User: The target is a peptidase inhibitor family I36 protein from Stackebrandtia albiflava, possibly a single domain of it: MNTIRITRAAAVAAAVAAVTLSSPATAQAAPTEQLPPGVIALNDGEPCPDRTFCLYRDYSWQGPAFGIAEGYDVNLNHFDMGDTVSSWYNRTEMTAVITDVETMNYVILDPGMWMEESVVTNDTADWVTWRP

The starting nanobody is: QVQLQESGGGLVQPGGSLRLSCAASGSLSDTIVIGWYRQAPGKQRELVAAIIGRSPTYYADSVKGRFTISRDNAKNTVYLQMNSLKPEDTAVYYCTALYWGASSPYWGQGTQVTVSS

In silico complex, binder last:
Amino acid sequence: MNTIRITRAAAVAAAVAAVTLSSPATAQAAPTEQLPPGVIALNDGEPCPDRTFCLYRDYSWQGPAFGIAEGYDVNLNHFDMGDTVSSWYNRTEMTAVITDVETMNYVILDPGMWMEESVVTNDTADWVTWRP
Amino acid sequence: QVQLQESGGGLVQPGGSLRLSCAASGSLSDTIVIGWYRQAPGKQRELVAAIIGRSPTYYADSVKGRFTISRDNAKNTVYLQMNSLKPEDTAVYYCTALYWGASSPYWGQGTQVTVSS
Repeated sequence: MNTIRITRAAAVAAAVAAVTLSSPATAQAAPTEQLPPGVIALNDGEPCPDRTFCLYRDYSWQGPAFGIAEGYDVNLNHFDMGDTVSSWYNRTEMTAVITDVETMNYVILDPGMWMEESVVTNDTADWVTWRP
Repeated sequence: QVQLQESGGGLVQPGGSLRLSCAASGSLSDTIVIGWYRQAPGKQRELVAAIIGRSPTYYADSVKGRFTISRDNAKNTVYLQMNSLKPEDTAVYYCTALYWGASSPYWGQGTQVTVSS
């Protein structure tokens, strides 16, 4: 029996200094590897962009990170994030499902939800998919 | 409660083909994962092939290139086309589906596949 921990996203009030944004969403392919469709690389600890499902190696939205656009099915073995994802934030309008296909365990993250759960992702059959 | 009913198993010679079918009483569009496990005598059950969500597919290394999973949502049926069968493929094959909101997957009763000369 799988236990699902769902925590609502806390509103983060951050005083934002005027930062020169380079270019809006000019996601570039990784220098040596192509990212799957719908996936962008984020800077270490970069706040999760709007309409993005974000995966962070470390707890509390820290460390190497990637974003998945809503509706794109992604095998998590495709990311070079080391062995694990430890924090997750669904800023999309769709329900994300993280599934370990071999064990048939899954976690649901509804729009706006986040979790701090460490999941091993290297050499696994872990997928992000979406509820229609 | 969802019912899964397998069919299409049988005895086949090495190199032959079989097509397994699994009729589901619940809509396949409501599945998180649907696929096929197999269990040979004295061995642990292993995942053979699956469809995740709408379209991504998974295959065990031992069957890649020989087996193809597909589905027909209008018929609520998932298929496993098994080509180039080997004696090592002998097992009971189970249709398995994990539905949205369920805490555990549903399993069919299994269908025997025997590959022998």

Where does it sit?

Reply: It lies across target strands bearing V97, T99, M104, Y106, I108, W127 and R131, and over the loop carrying V101 and E102. All three CDRs take part, along with framework residues Y37 and L47; numbering runs sequentially along each chain. All structures and outcomes here are computed, not measured.

User: What does W100->E in CDR3 do?

Reply: It is expected to enhance affinity, so this mutant becomes the incumbent, the best design so far. Tryptophan lies against target T95, V97, I108 and R131. Glutamate covers less surface but still touches I108 and forms a salt bridge with R131, which may outweigh the lost packing.

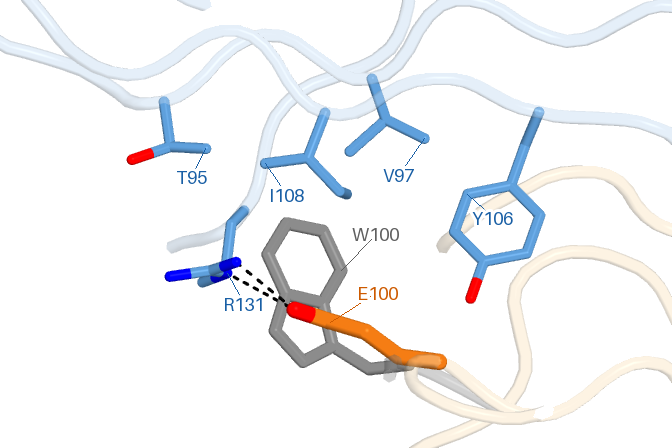
W100->E near target I108 and R131, with the old side chain gray, the new one orange and target residues blue. These views use one predicted model apiece and draw its polar contacts as dashes; the text goes by what most predictions agree on, which may be fewer bonds.

User: And V33->T in CDR1 with R54->W in CDR2?

Reply: Predicted binding is weaker, and the incumbent stays. Threonine meets target M104 as valine does, and either residue at 54 only grazes target P132. These contacts neither explain the loss nor show which substitution causes it.

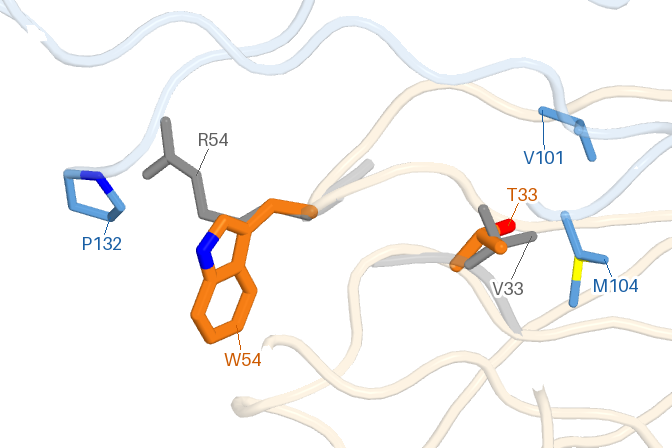
V33->T and R54->W near target V101, M104 and P132, with the old binder overlaid on the new pose.

User: How about L98->R in CDR3?

Reply: Predicted binding is stronger, and R98 joins the incumbent. Arginine keeps leucine's packing against target M104 and Y106 while adding hydrogen bonds to target N2, N105 and the M104 backbone. A long nonpolar stem with a polar tip seems to suit this spot. Binder E100 also gains a salt bridge to target R5.

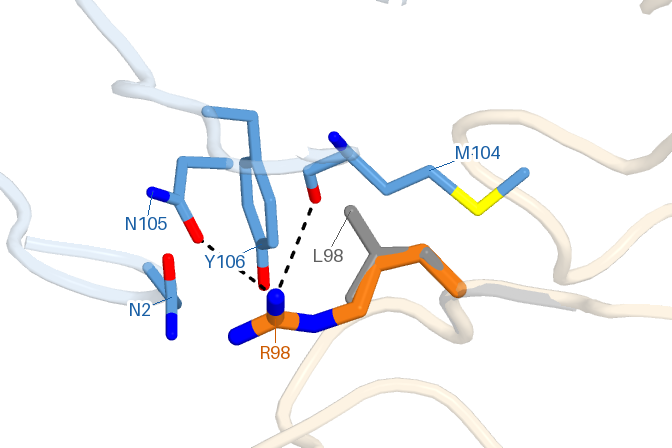
L98->R near target N2, M104, N105 and Y106, with the old binder overlaid on the new pose.

User: What happens with R98->K?

Reply: This is expected to reduce affinity, so arginine stays. Lysine preserves the charge, the packing and the bond to the target's M104 backbone, but loses those to N2 and N105; binder E100 also loses target R5. Arginine's branched hydrogen-bonding tip probably matters beyond its charge.

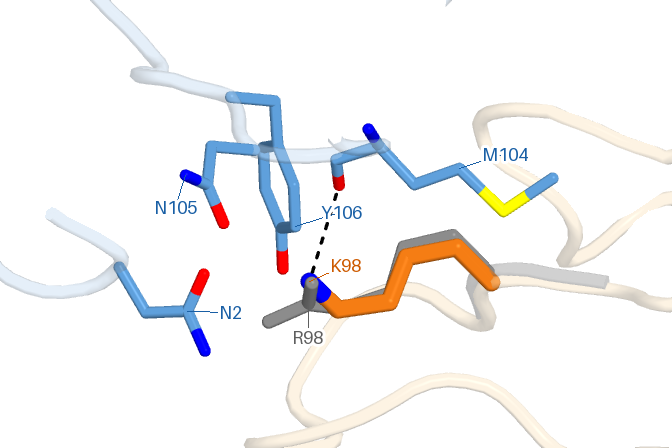
R98->K beside target N2, M104, N105 and Y106.

User: What about S29->L in CDR1 together with E100->L?

Reply: The pair is expected to enhance affinity, and both are carried forward. Position 29, previously without a stable contact, now hydrogen-bonds through its backbone to target R131. L100 trades the salt bridges to target R5 and R131 for nonpolar packing on Y106, keeping I108. Neither substitution can be credited alone.

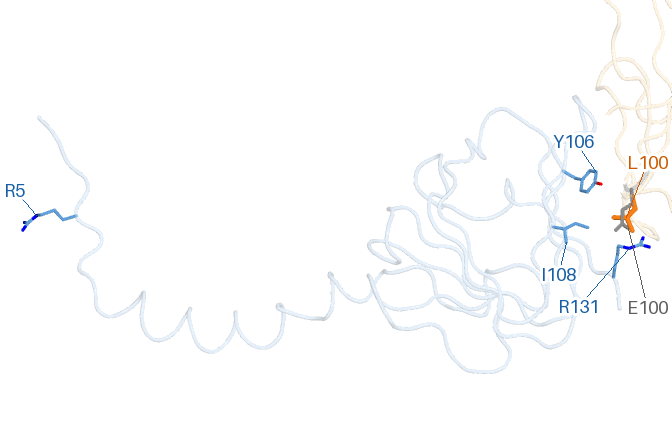
E100->L among target R5, Y106, I108 and R131.

User: How does P56->I in CDR2 fare?

Reply: The mutant has weaker predicted binding and is set aside. Both residues rest against target D73 and W127, but binder L29 loses its bond to target R131. Proline's rigidity may help seat the binder.

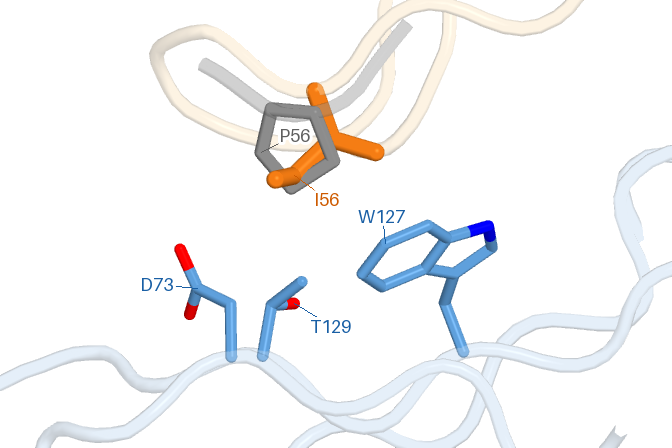
P56->I beside target D73, W127 and T129.

User: And I32->L in CDR1 with Y58->D in CDR2?

Reply: Together they are expected to reduce affinity, so neither is kept. L32 retains target V97 and Y106 but loses T99. D58 exchanges tyrosine's packing on target V101 and A125 for contact with W127, including a hydrogen bond. Binder L29 and Y37 lose their bonds to target R131 and E102, respectively, though Y37 finds the V101 backbone instead. Either substitution could be responsible.

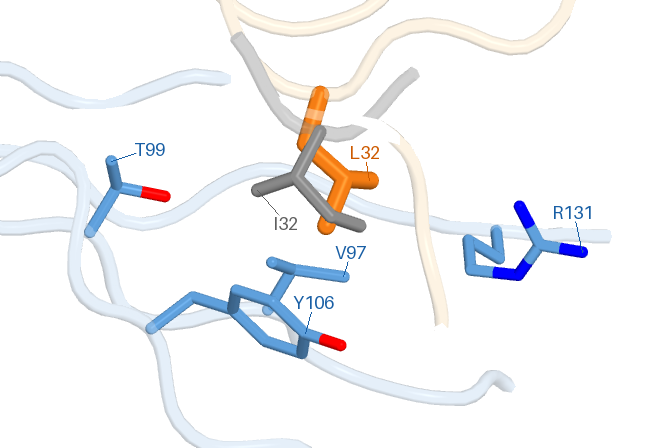
I32->L among target V97, T99, Y106 and R131.

User: What does V33->S do?

Reply: Predicted binding is weaker than the incumbent's, so valine remains. It spans target T99 and M104, whereas serine reaches only M104, suggesting that nonpolar bulk is useful here.

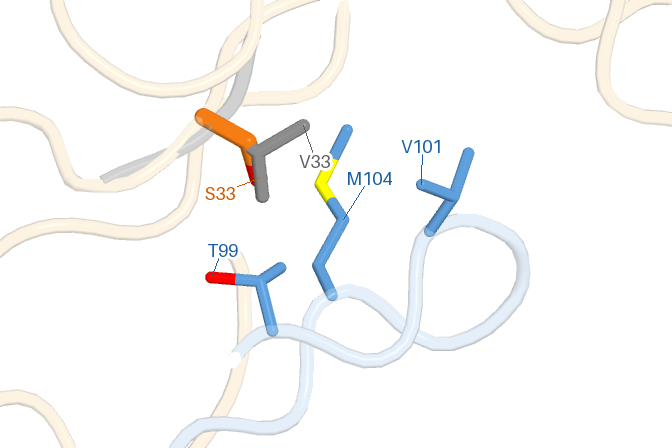
V33->S near target T99, V101 and M104.

User: And I32->D?

Reply: It is expected to reduce affinity sharply and is dropped. Isoleucine's packing against target V97, T99 and Y106 gives way to a salt bridge with R131, and the pose shifts. New hydrogen bonds elsewhere apparently cannot make up for leaving this largely nonpolar patch.

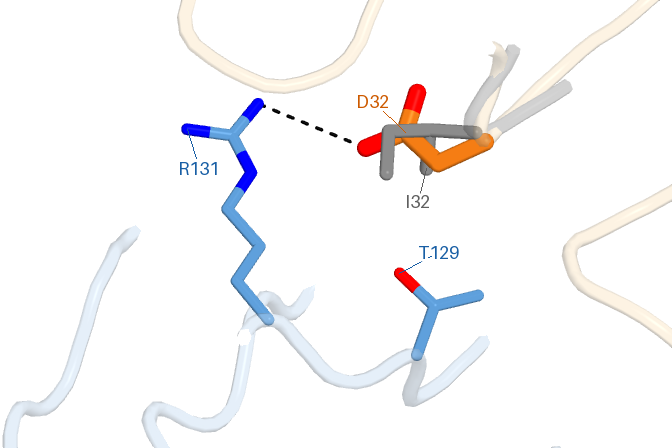
I32->D near target T129 and R131, with the old binder overlaid on the new pose.

User: What about I52->S in CDR2?

Reply: Predicted binding is far weaker, and the incumbent stands. Isoleucine touches target T99, V101 and W127; serine keeps only W127. The lost hydrophobic packing probably costs much more than a new salt bridge from binder R54 to target D73 returns.

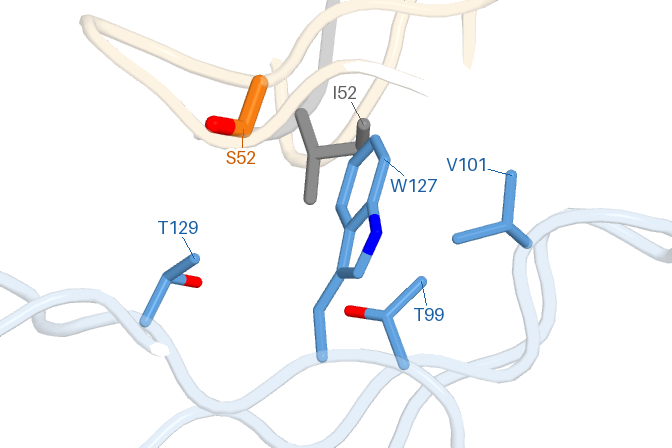
I52->S among target T99, V101, W127 and T129.

User: How does I32->V compare?

Reply: Predicted binding is about unchanged, and the incumbent keeps isoleucine. Valine no longer reaches target V97 but holds T99 and Y106, which seems to be enough for this similarly branched side chain.

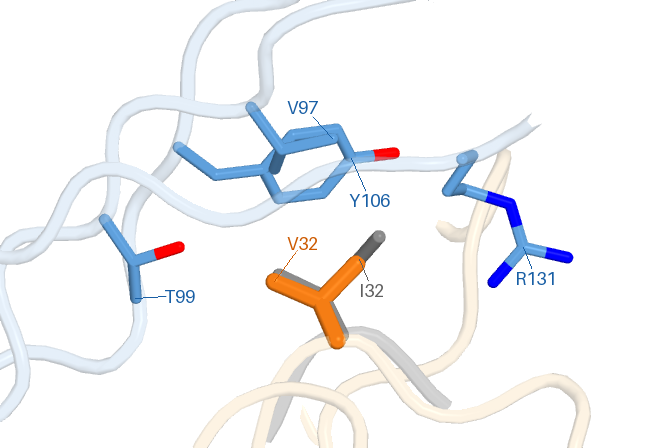
I32->V beside target V97, T99, Y106 and R131.

User: And I32->V combined with Y58->R?

Reply: This mutant is expected to reduce affinity and is not adopted. V32 now touches only target Y106. R58 keeps target V101, loses A125 and forms salt bridges with E102 and D126, while binder L47 slips off V101. Since I32->V alone is about neutral, Y58->R is the likely cause, by itself or in combination.

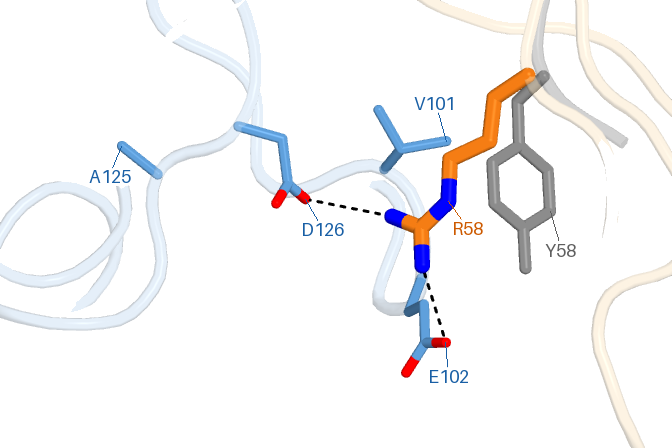
Y58->R near target V101, E102, A125 and D126.

User: What does S55->N in CDR2 change?

Reply: Expected affinity stays much the same, so serine is retained. Either residue merely brushes target D73, consistent with a position at the rim of the interface.

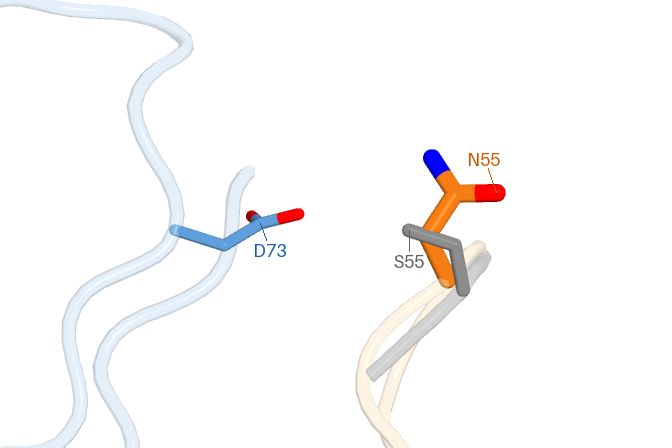
S55->N beside target D73.

User: How about I32->L with R98->H?

Reply: Predicted binding is weaker, leaving the incumbent in place. L32 gains target I108 and R131 but again loses T99. H98 keeps the bond to the target's M104 backbone but loses the packing on M104 and the hydrogen bond to N105. Binder L100 also comes away from target Y106 and I108. The two substitutions' effects cannot be separated.

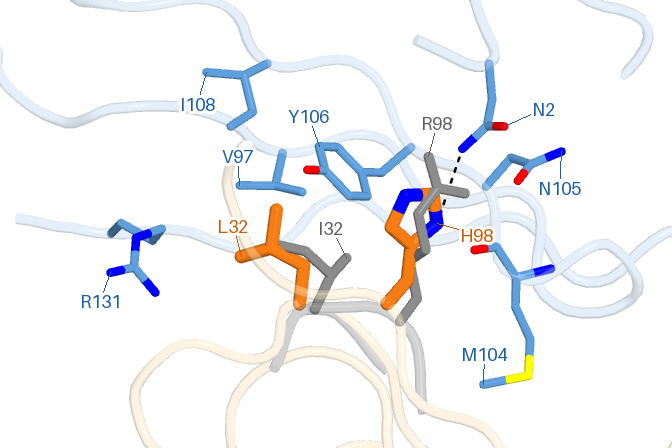
R98->H and I32->L near target V97, M104, N105, Y106, I108 and R131.

User: And I32->S with P56->M?

Reply: A large reduction in affinity is expected, and both are discarded. S32 holds only target Y106, losing V97 and T99, while M56 adds target V74 to proline's contacts with D73 and W127. Binder L29 loses target R131 too. Lost packing at 32 would fit the aspartate result, but replacing proline may also contribute.

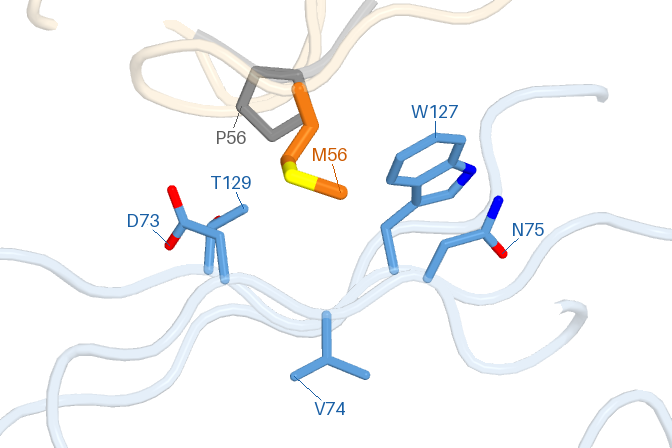
P56->M near target D73, V74 and W127.

User: What happens with I32->F and R98->K?

Reply: Predicted binding is much weaker, so the incumbent is unchanged. I32 sits on target V97, T99 and Y106, and R98 on M104, N105 and Y106, but the mutant cannot be placed reliably, so there are no new contacts to compare. Lysine alone is unfavorable in an earlier background; crowding by phenylalanine is only a guess.

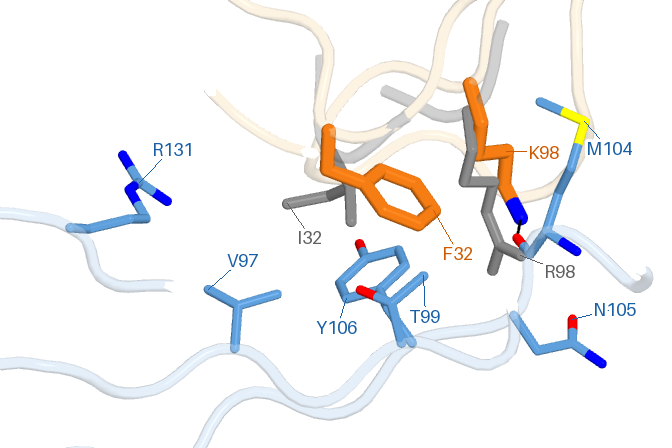
I32->F and R98->K, shown with target V97, T99, M104, N105, Y106 and R131.

User: Which design is best overall?

Reply: The one with S29->L, L98->R and W100->L, whose predicted binding is far stronger than the start's and whose interface is confidently modelled: QVQLQESGGGLVQPGGSLRLSCAASGSLLDTIVIGWYRQAPGKQRELVAAIIGRSPTYYADSVKGRFTISRDNAKNTVYLQMNSLKPEDTAVYYCTARYLGASSPYWGQGTQVTVSS

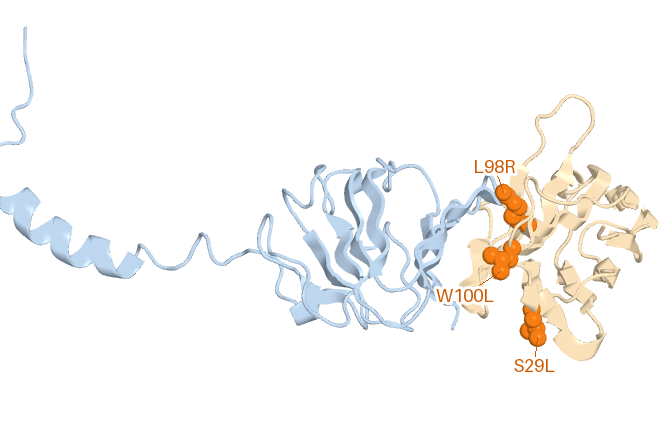
The final complex, with the target pale blue, the binder pale orange and side chains that differ from the start as orange spheres.

User: What does this target want from a binder?

Reply: The predictions favor a nonpolar center: isoleucine or valine at binder 32 against target T99 and Y106, valine at 33 across T99 and M104, and isoleucine at 52 against T99, V101 and W127. At binder 98 they favor arginine, which both packs and hydrogen-bonds along target M104 to Y106.

Around that center, they favor keeping binder P56 on target D73 and W127, and binder Y58 on target V101 and A125. Leucines at 29 and 100 are favored as a pair, one bonding through its backbone to target R131 and the other covering Y106 and I108.

They disfavor small polar residues at 32, 33 and 52, and lysine at 98. Trading packing for a salt bridge is unreliable: it accompanies a predicted gain at 100, but losses at 32 and 58.